User: The target is the HicB-like antitoxin of toxin-antitoxin system domain-containing protein from the Patescibacteria group.

Target sequence: MVKQLILTTKIWKEGRWFVAYSPEFEVASQGKTKEEAEKNLKIAINLFLETAKKKGTLLQILKESGFIKEKNDWLMPSIIIFPFEVKV

Starting nanobody, numbered sequentially along the chain: DVQLQASGGGSVQAGGSLRLSCVASQNVEDFLILGWYRQVPGSQRERVALIIGERIKYAGSVEGRFTISRDNAKNSIYLQMNNLKPEDSAVYYCRAQVFLPYWGQGTQVTVSS

Backbone model:
């Protein structure tokens, strides 16, 4: 079974709140600070994955999210971050 | 548990419009993600429109034709679908997330030529 997953997070501010979003699982949380939002997102992801494990859908969800099984571990999808110049 | 009840589907000719509704059992302003997905039999469910916080994203195939919105007073989210095409035929599901994501039971949309 998976021991550790590497995930990405997008965090931004909306009013007084920070929103943290996991693109891999399409799950979000919020907090009054970036750290709180990230912590809450981790809690939400854990609950999401625990529910999937109980339903027997965890492996399917990991595959659909782009993770690849490598022996006893799951490798994250390739993620490329690059600068892009736009005229605004 | 959060319960979502989807409605508003039906049959319409190409070029027509439909408005889907999804009523939640608790305040929709409490949800961080609200969305609509669709599924054709034999295919994976695909994302149509999402509200993530205050940001909105659409699938490219529906951008400019579909509008997602919410009405906090009625605990509802909507999908206004204009200029419908036969390719839009599917079962449409609403989705909402506070901690866990919850799904509606789906509403059928059929677009005929």
């Amino acid at each position: 079974m998976v021991k550790q997953l590497i995930l990405t997070t997008k965090i931004w501010k909306e009013g007084r709140w920070f929103v943290a979003y996991s693109p891999e699982f399409e799950v979000a949380s919020q907090g009054k600070t970036k750290e709180e939002a990230e912590k809450n997102l981790k809690i939400a992801i854990n609950l999401f994955l625990e529910t999937a494990k109980k339903k027997g859908t965890l492996l399917q969800i990991l595959k659909e999210s782009g993770f690849i099984k490598e022996k006893n571990d799951w490798l994250m999808p390739s993620i490329i971050i690059f600068p892009f110049e736009v005229k605004v | 548990d959060v319960q979502l009840q989807a409605s508003g589907g039906g049959s319409v000719q190409a070029g027509g419009s439909l408005r889907l509704s999804c009523v939640a059992s608790q305040n929709v302003e409490d949800f961080l993600i609200l969305g609509w997905y669709r599924q054709v039999p034999g295919s994976q469910r695909e994302r149509v429109a999402l509200i993530i916080g205050e940001r909105i994203k659409y699938a490219g195939s529906v951008e400019g034709r579909f509008t997602i919105s919410r009405d906090n007073a009625k605990n509802s989210i909507y999908l206004q679908m204009n200029n419908l095409k036969p390719e839009d035929s599917a079962v449409y599901y609403c989705r909402a997330q506070v901690f866990l994501p919850y799904w509606g039971q789906g509403t059928q949309v059929t677009v005929s030529s």

Advisor: All structures and binding effects here are predicted from computer models, not measured.

User: What happens in the first round, with E54D in the binder's CDR2 and R95S in its CDR3?

Advisor: The pair comes out behind in the prediction, so the starting design remains the baseline. One substitution shortens an acidic side chain and the other removes a positive charge. Neither design settles into a reliable pose, so contacts cannot explain the difference.

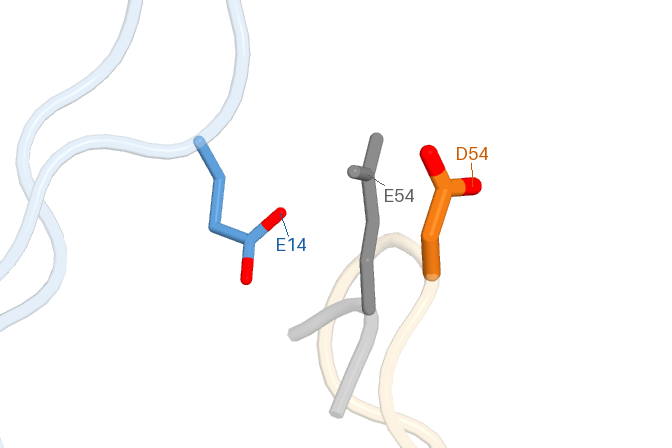
E54D near target Glu14, with the old side chain gray, the new one orange and target residues blue. Each close-up shows one of several predicted models, with close polar atoms joined by dashes; a bond that most other predictions lack is treated as absent in the text.

User: What about P101V in CDR3?

Advisor: Computed binding goes up, and this becomes the baseline. The model now places the binder with confidence, with its Val101 against target Phe48. Valine offers that aromatic ring a compact nonpolar partner, and removing proline may also free the loop's backbone.

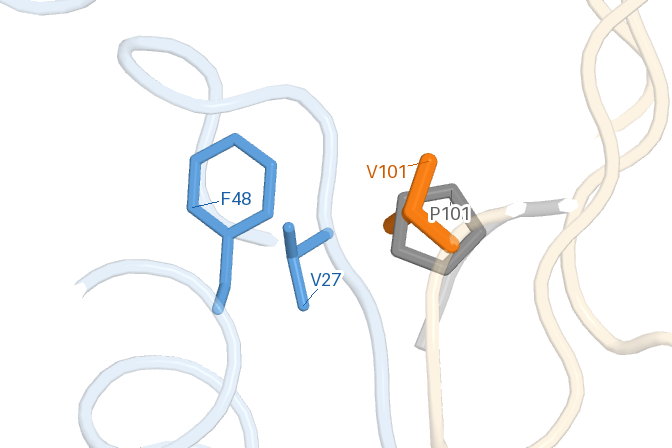
P101V with target Val27 and Phe48.

User: And V101F at the same position?

Advisor: Predicted affinity is much lower, so valine stays. The binder's Val101 rests on target Phe48, whereas the phenylalanine variant has no dependable pose. The space beside that helix residue may be too tight for a second ring.

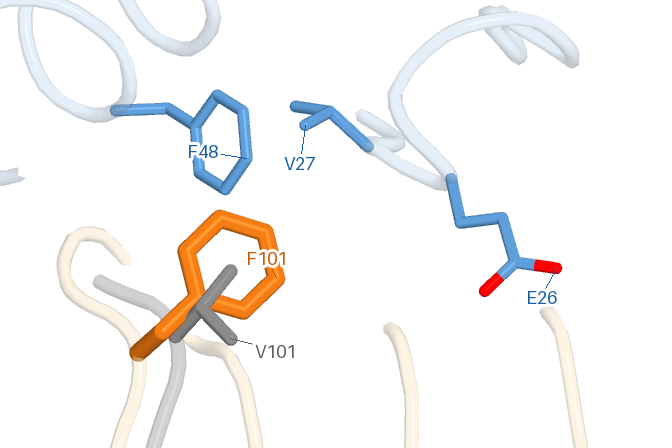
V101F with target Glu26, Val27 and Phe48.

User: How does F99Y, also in CDR3, fare?

Advisor: Computed binding is essentially unchanged, and the baseline keeps phenylalanine. The binder's Phe99 lies against Ile43 and Leu47 on a target helix, while Tyr99 makes no persistent contact. Losing that packing at no clear cost suggests the ring contributes little here.

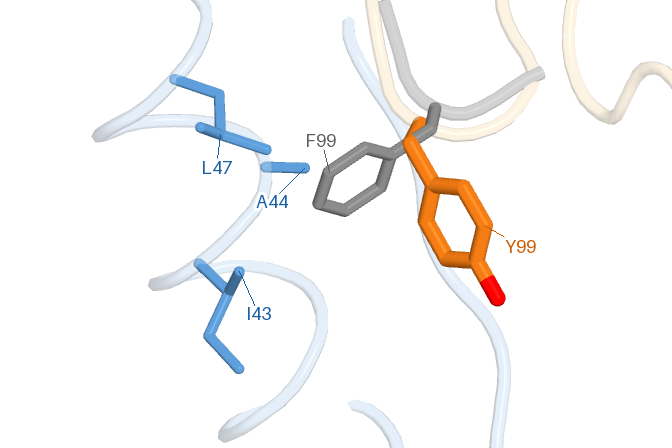
F99Y with target Ile43, Ala44 and Leu47.

User: What does G53R do in CDR2?

Advisor: It is computed to be favorable and is carried forward. The binder's Gly53 only grazes target Glu14. Arg53 lies along target Glu14 and Val19 and hydrogen-bonds to Gln30, while binder Leu32 also gains contact with that glutamine. Arginine probably suits this strand surface because its long stem can cover nonpolar atoms while its tip reaches a polar partner.

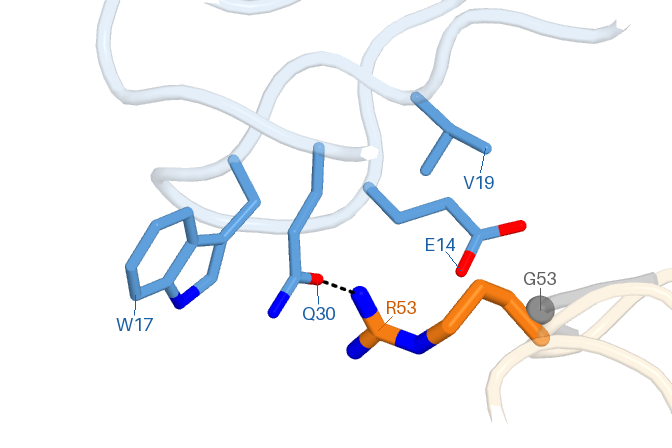
G53R with target Glu14, Trp17, Val19 and Gln30.

User: What is the result of Q97F in CDR3?

Advisor: It comes out far behind in the prediction and is dropped. The binder's Gln97 sits against target Val27 and Ala28 and hydrogen-bonds to the Ala28 backbone. With phenylalanine, the model no longer finds a convincing pose. A ring cannot make that bond and is bulkier, and either difference could matter.

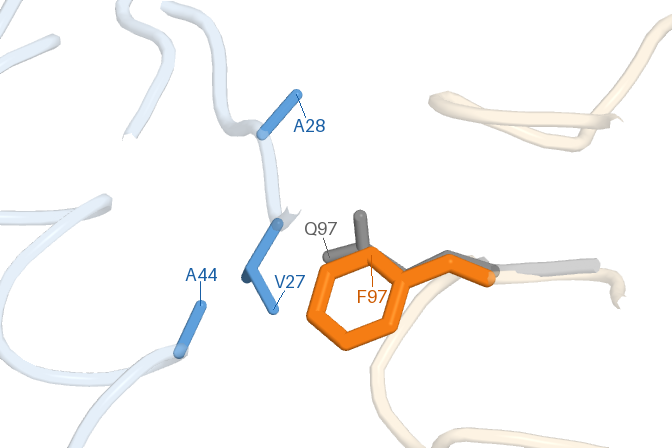
Q97F, laid onto the earlier design's pose, with target Val27, Ala28 and Ala44.

User: How about I33D in CDR1 together with R95Q?

Advisor: Computed binding goes down sharply, and the baseline stands. The binder's Ile33 covers target Tyr21, Val27 and Ala28, and its Arg95 lies on target Glu26 while hydrogen-bonding to the backbone of Phe25 and Glu26. The variant cannot be placed reliably. Aspartate would put a charge on a nonpolar patch, and glutamine lacks arginine's reach and charge, but their effects cannot be separated.

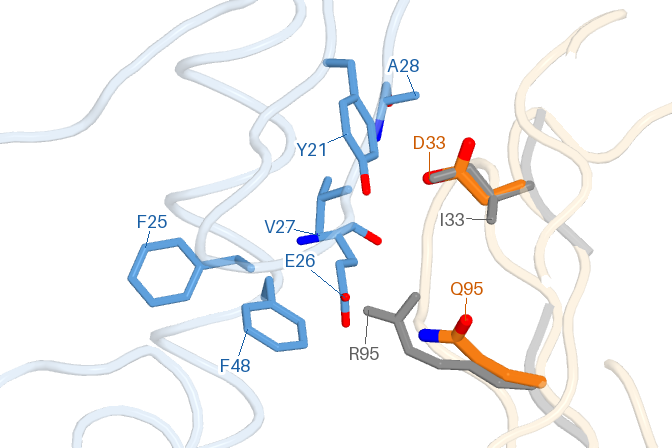
I33D and R95Q, laid onto the earlier design's pose, with target Tyr21, Phe25, Glu26, Val27, Ala28 and Phe48.

User: And R95S with L100S, both in CDR3?

Advisor: This pair is computed to be strongly unfavorable and is not kept. In the baseline, binder Arg95 bonds to the target backbone at Phe25 and Glu26, and binder Leu100 touches target Leu47. With both replaced, the pose becomes uncertain. Serine is probably too short for the first role and too polar for the second, though either loss could dominate.

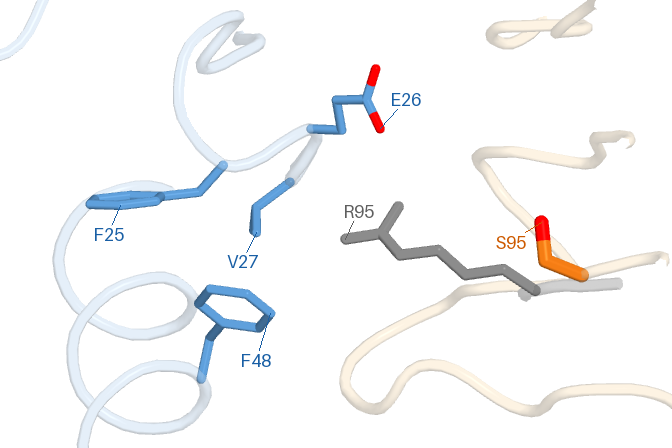
R95S with target Phe25, Glu26, Val27 and Phe48.

User: What comes of L32Q in CDR1 with R53W?

Advisor: Predicted affinity is lower, so the baseline holds. The binder's Leu32 spans target Ala28, Ser29 and Gln30, whereas Gln32 reaches only Ala28. Binder Trp53 spreads over target Glu14, Trp17, Val19 and Gln30, but lacks arginine's hydrogen bond to Gln30. Elsewhere, binder Glu54 loses its backbone hydrogen bond to target Glu14, and binder Gln97 stops packing against target Ala28. The ring's wider coverage apparently does not offset these losses, although neither substitution is tested alone.

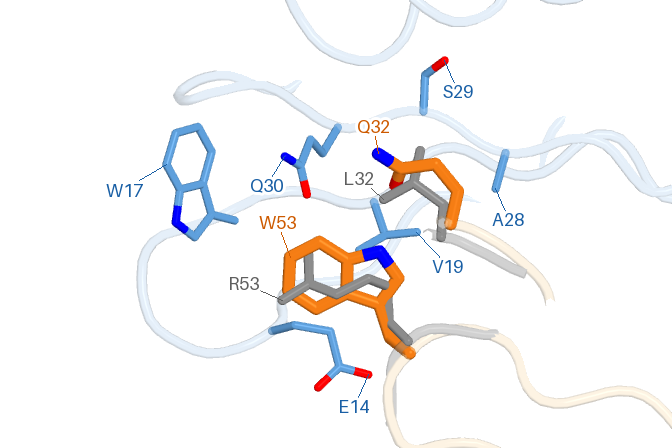
R53W and L32Q with target Glu14, Trp17, Val19, Ala28, Ser29 and Gln30.

User: What about L32N combined with F99L?

Advisor: Together they come out ahead in the prediction, and both enter the baseline. Binder Asn32 gives up leucine's contacts with target Ser29 and Gln30, but stays against Ala28 and hydrogen-bonds to its backbone. Binder Phe99 has no lasting contact by this stage, whereas Leu99 nestles against target Ala44 and Leu47.

A short amide suits an exposed strand backbone and leucine suits a nonpolar helix face, so either may drive the gain. It comes despite binder Gln44 losing a hydrogen bond to the backbone of target Lys63, and binder Arg47 and Gln97 losing their packing on target Glu26 and Ala28, respectively.

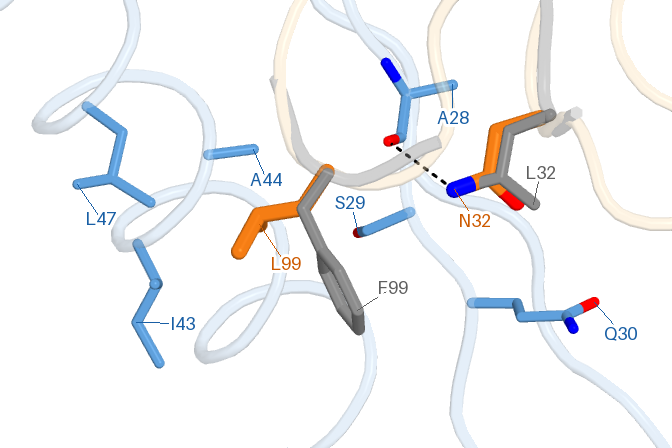
L32N and F99L with target Ala28, Ser29, Gln30, Ile43, Ala44 and Leu47.

User: How do I33V and E54Q do together?

Advisor: Predicted affinity is higher, and both are carried forward. Binder Val33 keeps isoleucine's contacts with target Val27 and Ala28 but no longer reaches Tyr21 or Glu26. Binder Gln54, like the glutamate it replaces, rests on target Glu14 and bonds to it through the backbone, but it no longer puts a negative charge beside that acid. Relief of repulsion is a plausible explanation, though the smaller valine may also contribute.

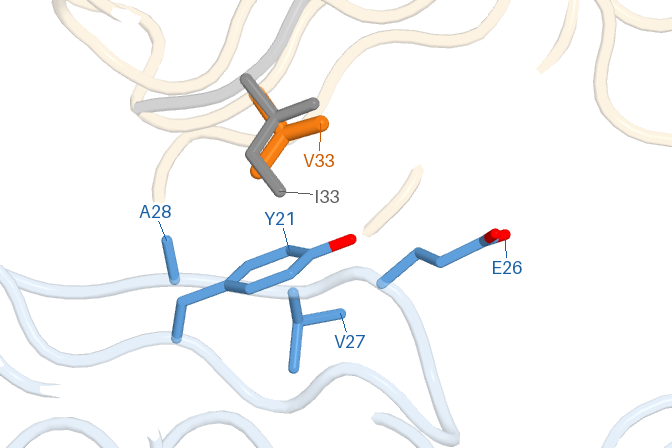
I33V with target Tyr21, Glu26, Val27 and Ala28.

User: What happens with V28I and E29D in CDR1?

Advisor: The pair comes out about level in the prediction, leaving the baseline as it is. Neither binder position touches the target consistently before or after, which fits the lack of effect from these conservative substitutions.

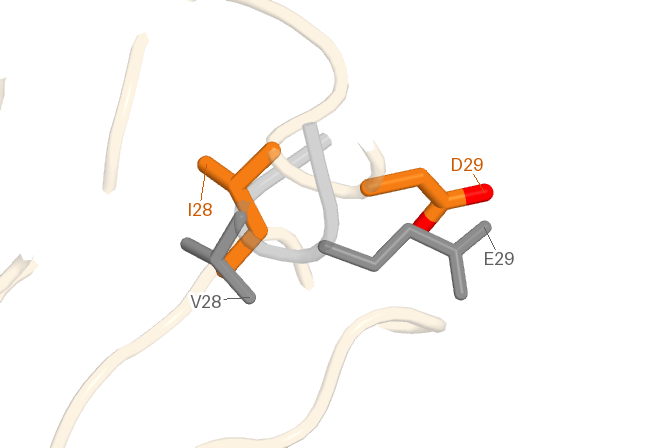
V28I and E29D, with no target residue close enough to be drawn.

User: And E29D alone?

Advisor: Again, computed binding hardly moves, and the substitution is not adopted. Neither glutamate nor aspartate at binder position 29 holds a target contact, so shortening the side chain probably changes little at the interface.

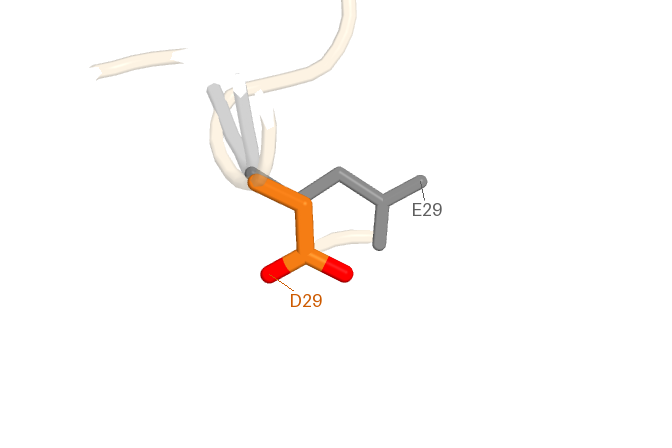
E29D, with no target residue near enough to show.

User: What does I52L do in CDR2?

Advisor: It is computed to be unfavorable, so isoleucine stays. Both binder side chains lie against target Trp12 and Tyr21, so the contacts do not explain the result. Isoleucine branches closer to the backbone, which may fit these rings better or steady the binder's own structure.

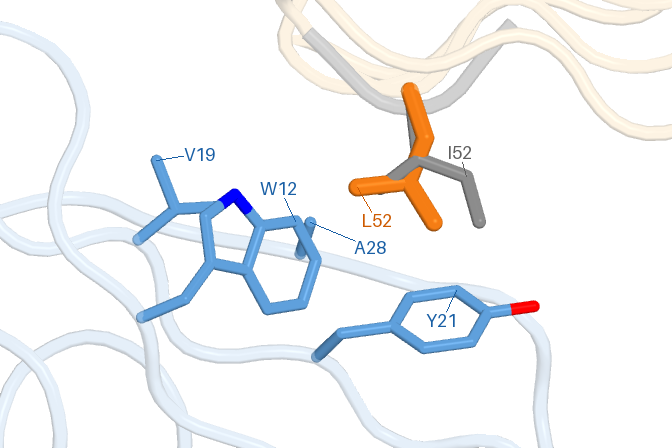
I52L with target Trp12, Val19, Tyr21 and Ala28.

User: How does V101D fare?

Advisor: Computed binding goes down, and the baseline retains valine. Binder Asp101 still touches target Phe48, but sets a charge against its nonpolar ring. Binder Arg95 also loses its hydrogen bond to the backbone of target Phe25 and its packing on Glu26. The new acid may be drawing that arginine out of place.

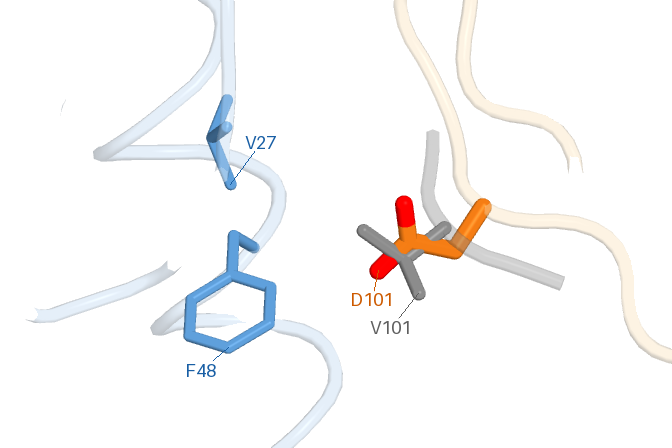
V101D with target Val27 and Phe48.

User: What about K57I in CDR2?

Advisor: Predicted affinity is about the same, and lysine remains. The binder's Lys57 sits near another positive charge, target Lys10. Isoleucine removes that pairing but only brushes target Tyr21. The repulsion may be mild, perhaps because flexible lysines can turn toward water.

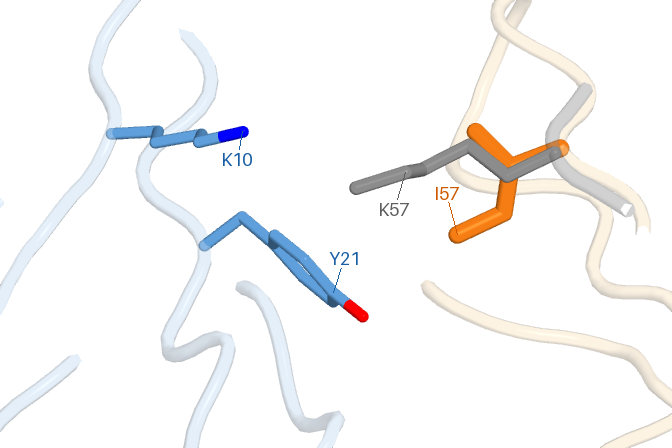
K57I with target Lys10 and Tyr21.

User: And R53A with Q54E?

Advisor: The combination comes out behind in the prediction and is set aside. Binder Ala53 still touches target Val19, but loses arginine's packing and hydrogen bond with Gln30. Binder Glu54 keeps the contact and backbone bond with target Glu14, yet brings back the neighboring negative charges. Binder Asn32 picks up a hydrogen bond to target Gln30, which apparently does not compensate. Either substitution could account for the drop.

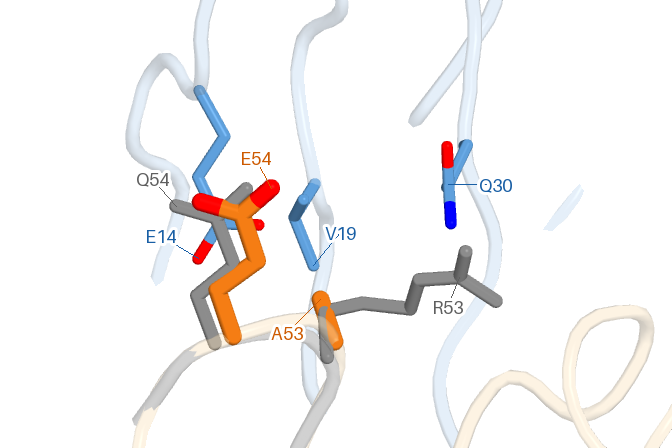
R53A and Q54E with target Glu14, Val19 and Gln30.

User: Which design is best overall?

Advisor: The baseline reached in round eleven, carrying L32N, I33V, G53R, E54Q, F99L and P101V. Its predicted affinity is much higher than the starting design's, and the modelled interface is moderately confident.

Final sequence: DVQLQASGGGSVQAGGSLRLSCVASQNVEDFNVLGWYRQVPGSQRERVALIIRQRIKYAGSVEGRFTISRDNAKNSIYLQMNNLKPEDSAVYYCRAQVLLVYWGQGTQVTVSS

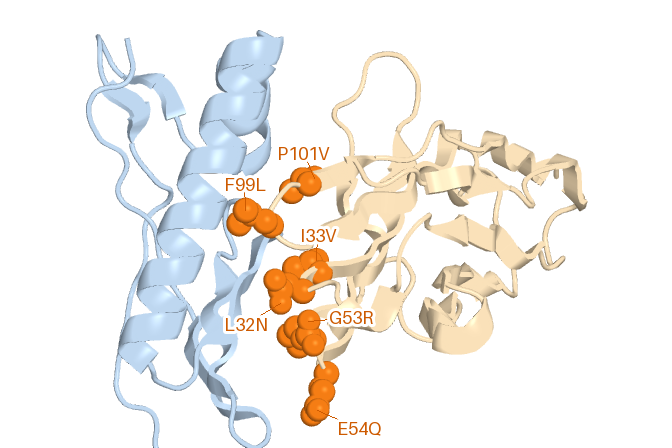
The final complex, with the target pale blue, the binder pale orange and side chains that differ from the start as orange spheres.

User: What does this target want from a binder?

Advisor: Along the target's Phe25 to Ala28 stretch, the predictions favor hydrogen bonds to the backbone, supplied by binder Asn32, Arg95 and Gln97, with a small nonpolar Val33 over target Val27 and Ala28. Target Glu26 also takes a hydrogen bond from binder Tyr37 and a salt bridge from binder Arg47, though these framework positions are never varied.

Against the target helix bearing Ala44, Leu47 and Phe48, they favor aliphatic side chains: binder Leu99, Leu100 and Val101. In CDR2, they favor Ile52 against target Trp12 and Tyr21, a long, hydrogen-bonding Arg53 reaching target Val19 and Gln30, and a neutral Gln54 beside target Glu14. The support for binder positions 32, 33, 54, 95, 99 and 100 rests largely on paired substitutions, so their individual roles are less certain.

The predictions disfavor phenylalanine at binder positions 97 and 101, aspartate or proline at 101, and leucine at 52. They also weigh against combinations that replace binder Arg53 or Arg95, or that put charged or polar side chains at 33 or 100. The substitutions tried at binder positions 28, 29 and 57 make little computed difference.